# Designing a minibinder against an archaeal NUDIX hydrolase

The starting design was a helical minibinder of 94 residues, set against a NUDIX hydrolase from Archaea (possibly a single domain of it). All structures and binding effects described here were computed by a predictive model, not measured.

Target sequence: MKYVNPAPTVDIIIVHEDKVCLIKRKIEPYKGYIAIPGGYVDYGDTVEKTAIKEAKEETGLDVELQEIIGVYSDPERNPKKHLITTVFVAKPKSFELKDNEEAEPFWEEISNVKSLNLAFDHNKIFNDFIKWRKNKKTFWSGKR

Starting binder: MNREDLTYKELGLEMLERLGVTPEEADKVMARIKELAEERGVELTEEDIDSFYYVLATHVYNFGTADDEKFYENFVDVLKRVKEEDAKKEGKSQ

Co-folded model of the target and the binder:
Amino acid sequence: MKYVNPAPTVDIIIVHEDKVCLIKRKIEPYKGYIAIPGGYVDYGDTVEKTAIKEAKEETGLDVELQEIIGVYSDPERNPKKHLITTVFVAKPKSFELKDNEEAEPFWEEISNVKSLNLAFDHNKIFNDFIKWRKNKKTFWSGKR
Amino acid sequence: MNREDLTYKELGLEMLERLGVTPEEADKVMARIKELAEERGVELTEEDIDSFYYVLATHVYNFGTADDEKFYENFVDVLKRVKEEDAKKEGKSQ
Repeated sequence: MKYVNPAPTVDIIIVHEDKVCLIKRKIEPYKGYIAIPGGYVDYGDTVEKTAIKEAKEETGLDVELQEIIGVYSDPERNPKKHLITTVFVAKPKSFELKDNEEAEPFWEEISNVKSLNLAFDHNKIFNDFIKWRKNKKTFWSGKR
Repeated sequence: MNREDLTYKELGLEMLERLGVTPEEADKVMARIKELAEERGVELTEEDIDSFYYVLATHVYNFGTADDEKFYENFVDVLKRVKEEDAKKEGKSQ
């Protein structure tokens, strides 16, 4: 029997003052929906290296990683695939946004995000980020 | 059997069942989606309907309920905008 392992991903909450950088998706699934920028970890890369790379690729921003706010490993978090994501908070080191083939980045007021329907489980992740800003406690899937 | 061959609808319904949403409940939500799409002039293709069940499953995972009128309105609005954007690209012949 061949073993099948979950795939690692990262997501990056890029924060500048009271705003967060989000993307509008250009591809399926969730085409047209707003999401937190992120992507798959390639073989040979750390989650940190991937986070910086994906932030650049999807938003055009150079970032400085600040903290890991959680690891989301619930097998049920994605209907199709078993994905484990490490979520970072980052600060921008540059501010010029760049569209790309898969994503249109934009700045959004943090206070407005609760009223948005984000792609995937990103509403759950963002709620945890709001709590993290207050208490600085790291999220684990088993503590829900 | 082979998850690679499952449609978004099949994946969505499977997850909805594990979350406690029956196919009958999901069908009532789809009926509401169809009403909203008609009201807003959006034609629902089979692919759009297929995708909706996938999106609904994740919504229930996030919020614990399939009963959310604002979520239905948002799905239809996003779909309308995507279709309008796709039509503009075809009309420009690039």

The binder sat mainly on loops of the target. Its N-terminal loop and helix 1 met the target's P29, E76, P79 and K80. Helix 3 ran across the target's Y30, the D74–P79 stretch and the region from F120 to K124. Helix 4 lay against the target's K31–Y33 and N117, with salt bridges to target K24 and K31. Every swap below refers to the binder.

## Trial 1: R18L

R18L was predicted to bind worse than the starting design. The helix 1 arginine had packed against the target's E76 and formed a salt bridge with it, whereas leucine only grazed it. Losing the charge pair probably explained the decline, and the swap was dropped.

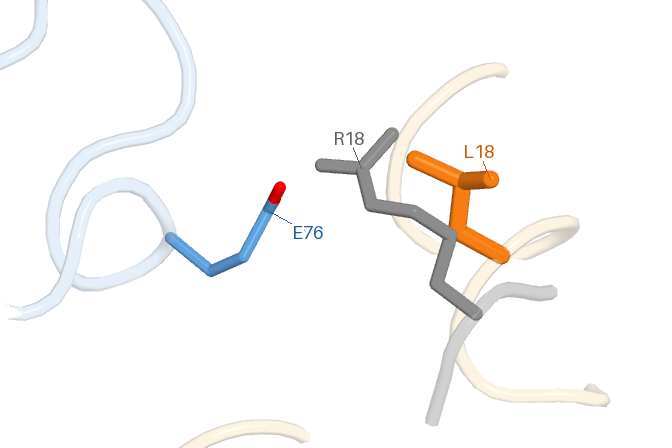
R18L beside target E76, with the old side chain in gray, the new one in orange and target residues in blue. Throughout, dashed lines are the polar contacts of just the one model drawn; only those that persist from model to model count as bonds in the text.

## Trial 2: R3K and V78F

Together, R3K and V78F were expected to hurt binding severely. In the starting design, R3 in the N-terminal loop had hydrogen-bonded to the backbone of target P79, and V78 in helix 4 had rested on target G32 and Y33. The variant could not be placed reliably on the target, so there were no new contacts to interpret. Neither swap was kept.

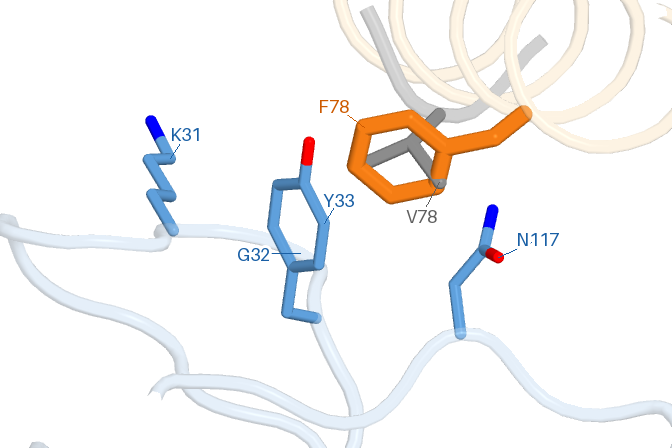
V78F with target K31, G32, Y33 and N117.

## Trial 3: Y8V

Y8V left predicted binding about the same. The helix 1 tyrosine had packed on the target's P29, while the smaller valine merely brushed target K80. The ring's contact seemed dispensable in this setting, and the starting design stayed in place.

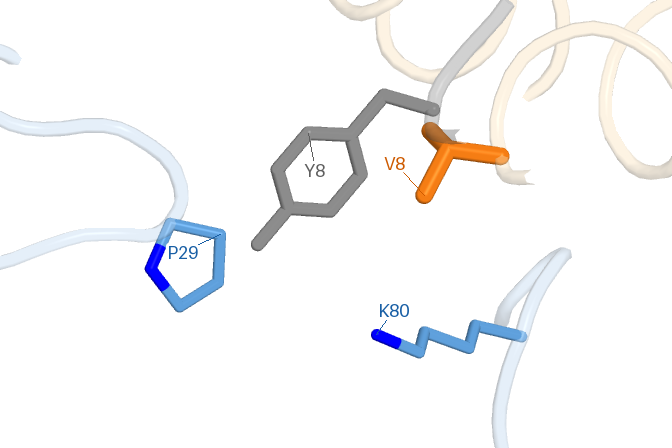
Y8V near target P29 and K80.

## Trial 4: T58V

T58V was predicted to bind better. In helix 3, threonine had hydrogen-bonded to the target's Y30 and touched target F120. Valine gave up the hydrogen bond, kept F120 and added packing on target P79. It has nearly the shape of threonine, with a methyl replacing the hydroxyl, which probably suited these nonpolar rings. This variant became the best design so far.

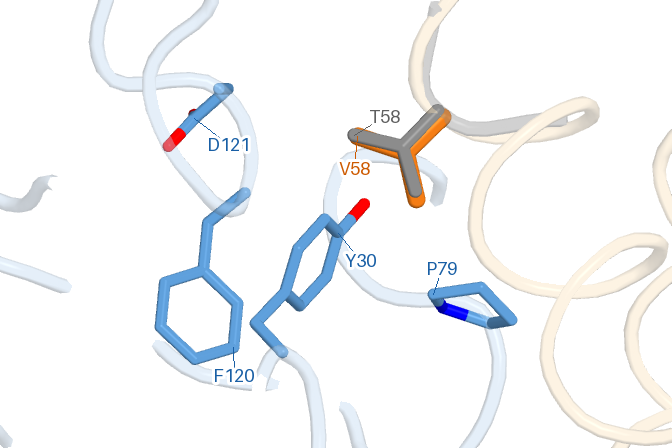
T58V among target Y30, P79, F120 and D121.

## Trial 5: M15E

M15E was expected to hurt relative to the T58V design. Like methionine, glutamate packed on the target's P79 from helix 1, but it also brought a negative charge close to target E76, and the binder's L11 lost its contact with P79. Repulsion between the acids was a likely cause. Methionine was retained.

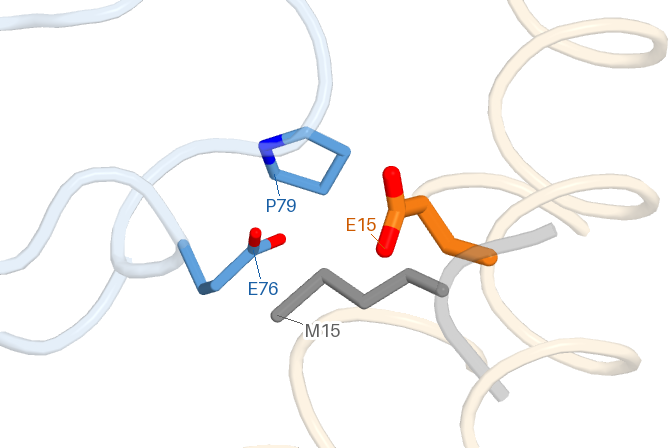
M15E beside target E76 and P79.

## Trial 6: R3K

On its own, R3K made little difference to predicted binding and was not adopted. Arginine had hydrogen-bonded to the backbone of target P79 and K80, and lysine kept the P79 bond while packing against K80. This tolerance pointed to V78F as the likelier problem in trial 2, although that trial lacked T58V. A phenyl ring may have been too large to lie against target G32 and Y33.

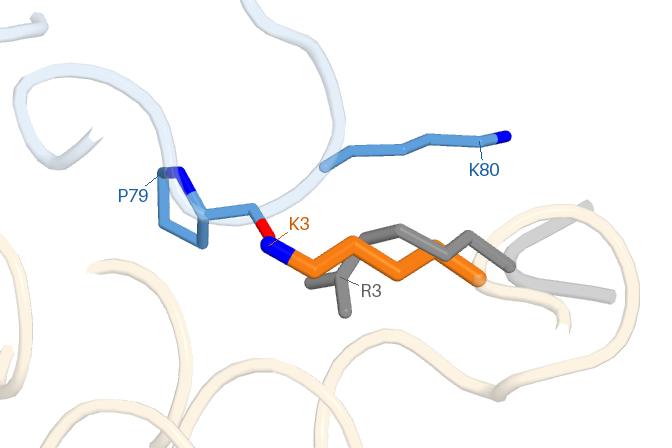
R3K with target P79 and K80.

## Trial 7: V58M and N74Y

With V58M and N74Y, predicted binding was essentially unchanged. Methionine kept valine's contacts with target P79 and F120 and also reached target Y30, R77 and D121. In helix 4, asparagine had touched target N117, and tyrosine added a hydrogen bond to that residue's backbone as well as packing on target Y33. The broader contact brought no net gain, and the pair was set aside.

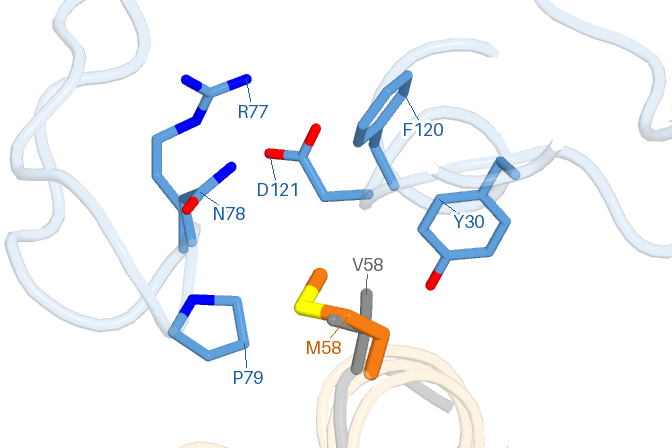
V58M with target Y30, R77, N78, P79, F120 and D121.

## Trial 8: Y54F and F71M

The pair Y54F and F71M was predicted to bind about as well as the best design so far. Phenylalanine in helix 3 preserved the packing on target P29, Y30 and P79 but had no hydroxyl to bond with target N78. Position 71 in helix 4 made no lasting target contact with either side chain. The ring at 54 appeared to matter more than its hydroxyl. Neither swap was carried forward.

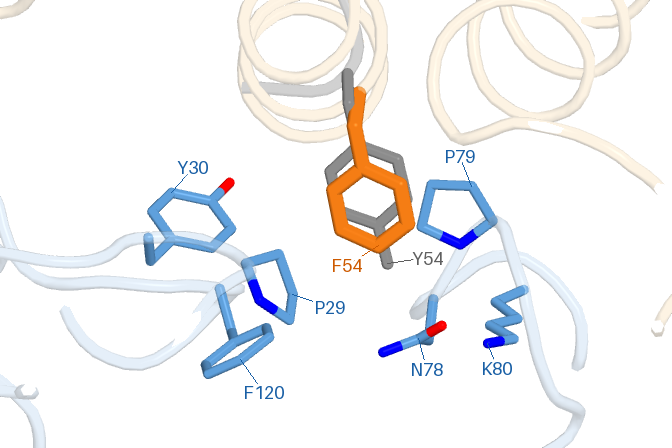
Y54F with target P29, Y30, N78, P79, K80 and F120.

## Trial 9: L11V and M15S

L11V with M15S was predicted to bind far better. Both helix 1 side chains shrank yet kept their partners, with V11 on target P79 and K80 and S15 on P79. Meanwhile the binder's R3 traded its hydrogen bond to the P79 backbone for bonds to the backbone of target P75 and N78, and packed on K80.

The smaller residues may have let the binder's N-terminus settle more closely around this target loop, though neither swap could be credited alone. The best design so far now carried T58V, L11V and M15S.

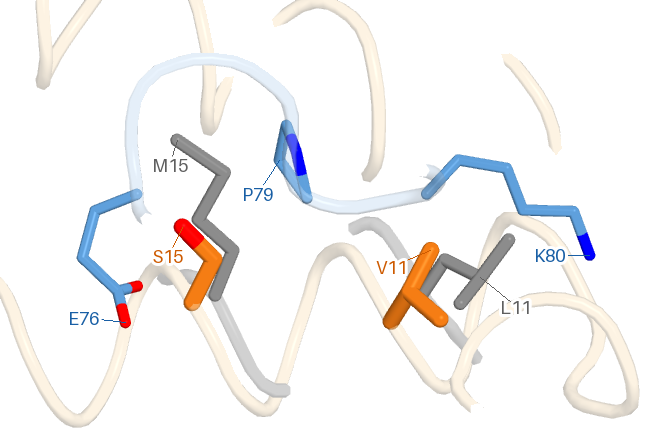
L11V and M15S with target E76, P79 and K80.

## Trial 10: V11Y and V21I

Combining V11Y and V21I was expected to hurt. Tyrosine touched target P79 and K80 as valine had, and loop position 21 had no stable target contact before or after. The binder's R3, however, shifted its hydrogen bonds from the backbone of target P75 and N78 to that of P79 and K80. Bulk at 11 may have displaced it, although V21I could also have contributed. Both were dropped.

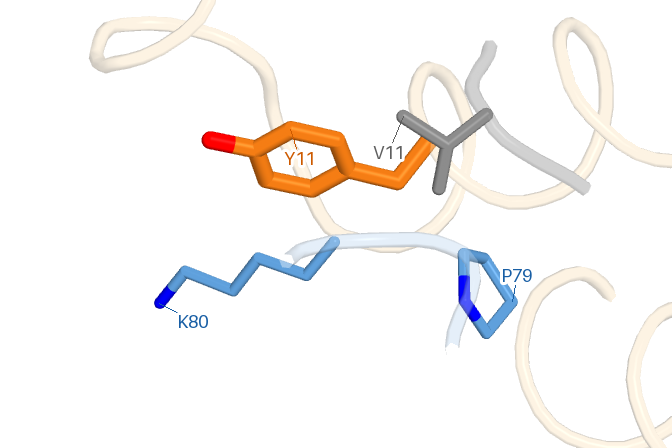
V11Y against target P79 and K80.

## Trial 11: Y8D

Y8D was predicted to bind worse and was not kept. Tyrosine now packed on target P29 and K80, and aspartate exchanged that packing for a salt bridge with K80. The binder's R3 also lost its bonds to target P75 and N78. Since valine had been tolerated at 8 earlier, the cost may have come from introducing a charge, or from the ring mattering more in the rearranged interface.

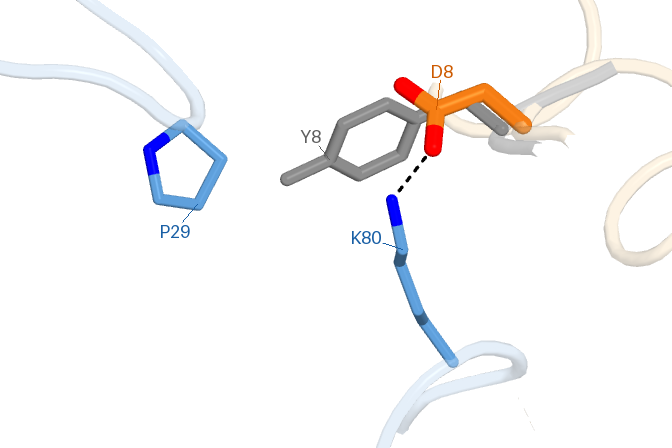
Y8D with target P29 and K80.

## Trial 12: Y8D and F63H

Paired with F63H, Y8D again gave worse predicted binding than the best design so far. Aspartate formed the same salt bridge to target K80, and the binder's R3 again let go of target P75 and N78. In helix 3, histidine failed to hold phenylalanine's contact with target N123. Because Y8D was already unfavorable alone, the effect of F63H remained unclear. Both were discarded.

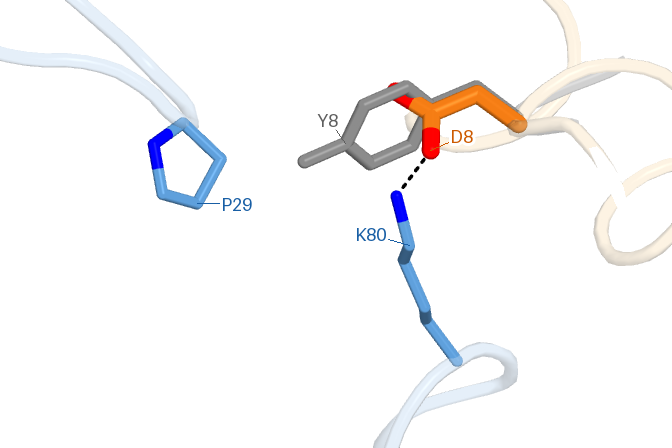
Y8D shown with target P29 and K80.

## Trial 13: R81M

R81M was expected neither to help nor to hurt. The helix 4 arginine had hydrogen-bonded to the backbone of target G32 but sat near the positive charge of target K24. Methionine simply packed against both. Relief of the repulsion may have offset the lost hydrogen bond, and arginine stayed.

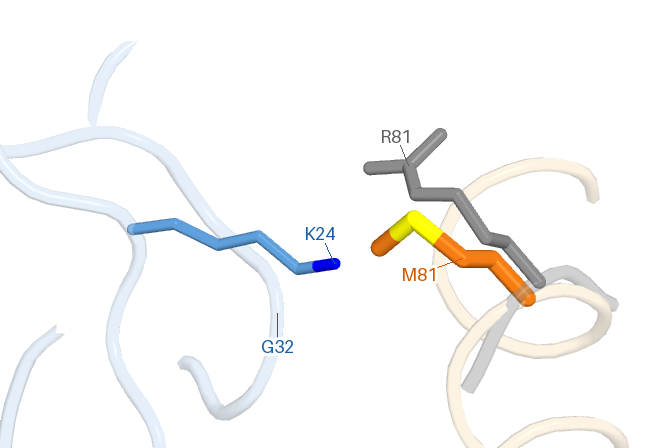
R81M beside target K24 and G32.

## Trial 14: L6V and D86Q

The variant with L6V and D86Q was predicted to bind worse. Loop position 6 kept its backbone hydrogen bond to target K80, while glutamine in helix 4 lost aspartate's salt bridge and scarcely reached target K31. The binder's R3 also lost its bonds to target P75 and N78. Either the missing charge pair or a disturbed loop could have been responsible, and neither swap was kept.

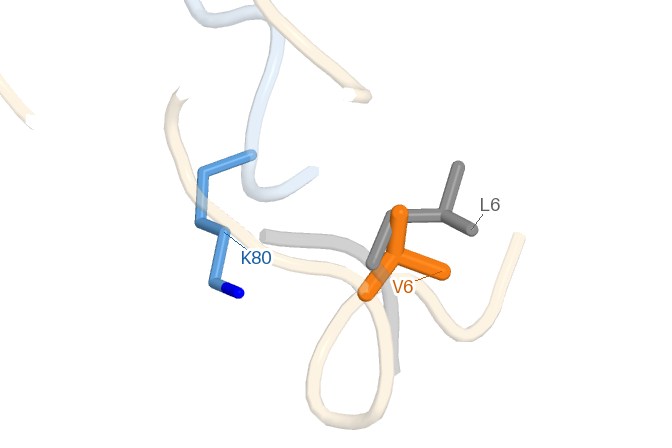
L6V beside target K80.

## Trial 15: Y54W and F63Y

Y54W with F63Y was predicted to bind far worse. Tyrosine at 54 had packed on target Y30, P79 and K80 and bonded to N78, whereas tryptophan touched only target P29 and P79. The new tyrosine at 63 kept its packing on target N123 and added a hydrogen bond to it. The binder's R3 slipped from target P75 and N78 to P79. A poor fit of the larger ring at 54 was plausible but was not tested separately. The pair was rejected.

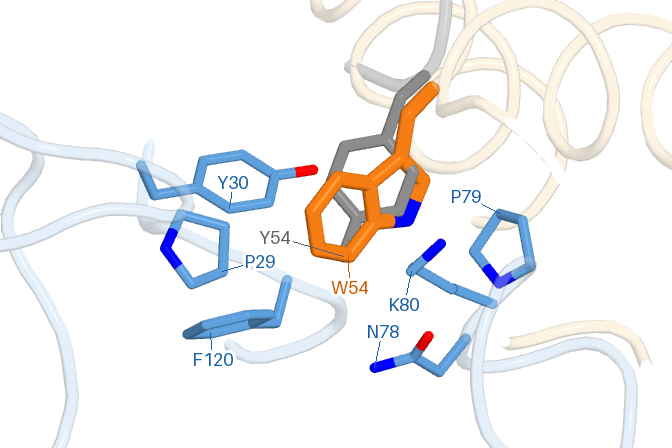
Y54W with target P29, Y30, N78, P79, K80 and F120.

## Trial 16: V58A

Trimming the side chain with V58A was expected to hurt. Valine had packed on target P79 and F120, while alanine made only glancing contact with them and with target Y30. Taken with the earlier threonine and methionine variants, this suggested a need for a nonpolar side chain of at least valine's size. Valine remained.

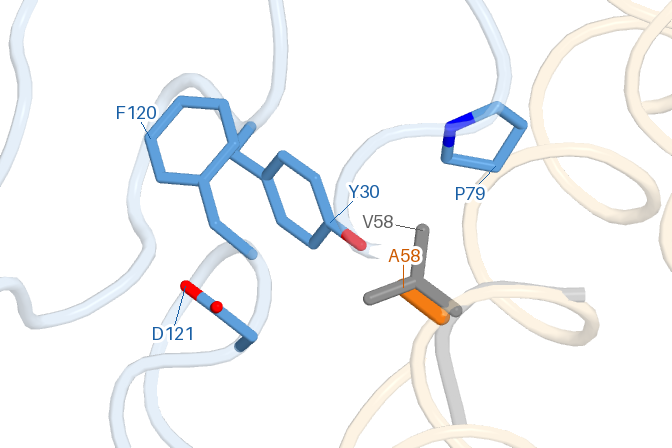
V58A among target Y30, P79, F120 and D121.

## Trial 17: V11L and V55F

V11L and V55F together weakened predicted binding. Leucine, the original residue at 11, touched the same target P79 and K80. Phenylalanine in helix 3 kept valine's contact with target Y30 and added Y33. The binder's R3 moved from target P75 and N78 back to P79, consistent with a preference for a small residue at 11, though V55F clouded the comparison. Both were dropped.

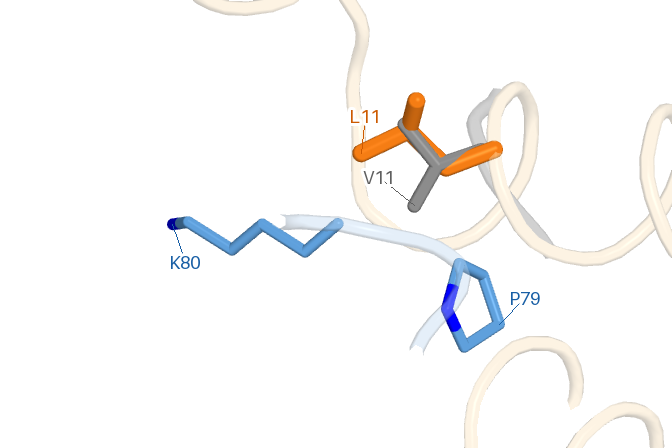
V11L against target P79 and K80.

## Trial 18: V11R

V11R was predicted to bind worse, so valine was retained. Arginine still packed on target P79 and K80 but put a positive charge next to that lysine, and the binder's R3 lost its bonds to target P75 and N78. Repulsion may have contributed, but the similar shift in the tyrosine and leucine variants suggested size as the common factor.

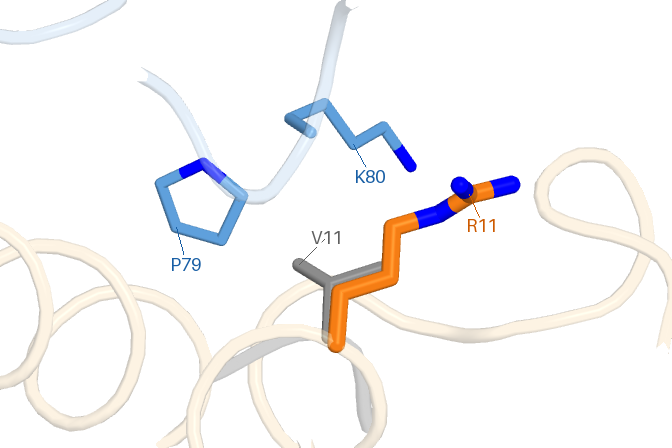
V11R against target P79 and K80.

## Trial 19: A57L

A57L was expected to hurt greatly and was not adopted. The helix 3 alanine had only skimmed target P79, and leucine packed against it. The binder's Y8 also came onto P79, while its R3 moved there from target P75 and N78. The added bulk probably crowded the proline and changed how the surrounding loop was held.

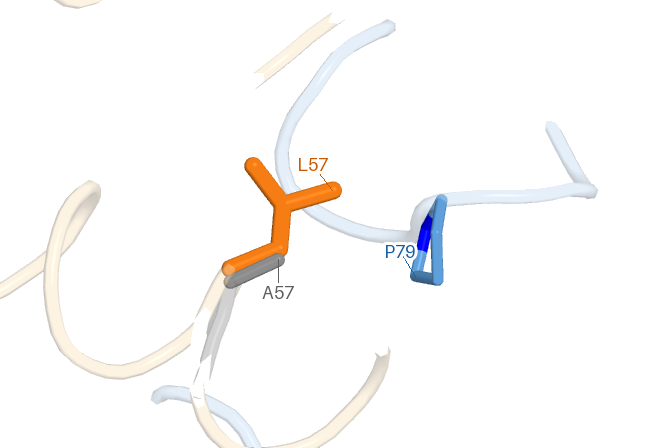
A57L beside target P79.

## The best design

The best design overall came from trial 9 and carried L11V, M15S and T58V. It was predicted to bind far better than the starting design, with a confidently modelled interface.

Final binder: MNREDLTYKEVGLESLERLGVTPEEADKVMARIKELAEERGVELTEEDIDSFYYVLAVHVYNFGTADDEKFYENFVDVLKRVKEEDAKKEGKSQ

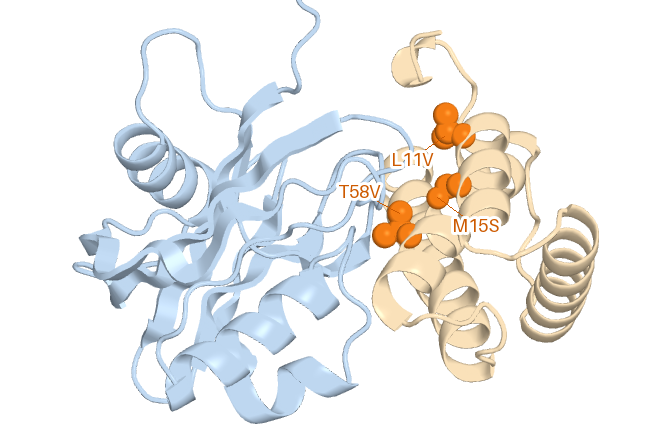
The whole final complex, with the target in pale blue, the binder in pale orange and the side chains that differ from the start as orange spheres.

## What this target wants from a binder

The predictions favored a close, uncrowded fit around the target's P75–K80 loop. On the binder, that meant the small pair V11 and S15, alanine at 57, and a nonpolar residue such as valine at 58, against target P79 and F120. A tyrosine or phenylalanine ring suited binder position 54, and Y8 was preferred to aspartate. The binder's R3 bonded to the backbone of target P75 and N78 in the best design, and most later variants with weaker predicted binding lost that arrangement.

Around this core, the predictions favored a positive residue at binder position 18, facing target E76. More tentatively, they supported an acid at 86, facing target K31, and a compact side chain at 78, over target G32 and Y33. The binder's Y61, N62 and E85 also made polar contacts in the model but were never varied.

The predictions argued against bulk at binder positions 11 and 57, an acid at 8 or 15, too small a residue at 58 and, less certainly, tryptophan at 54. Extra contacts did not reliably improve predicted binding, especially when they came with a changed grip on the target loop around P79.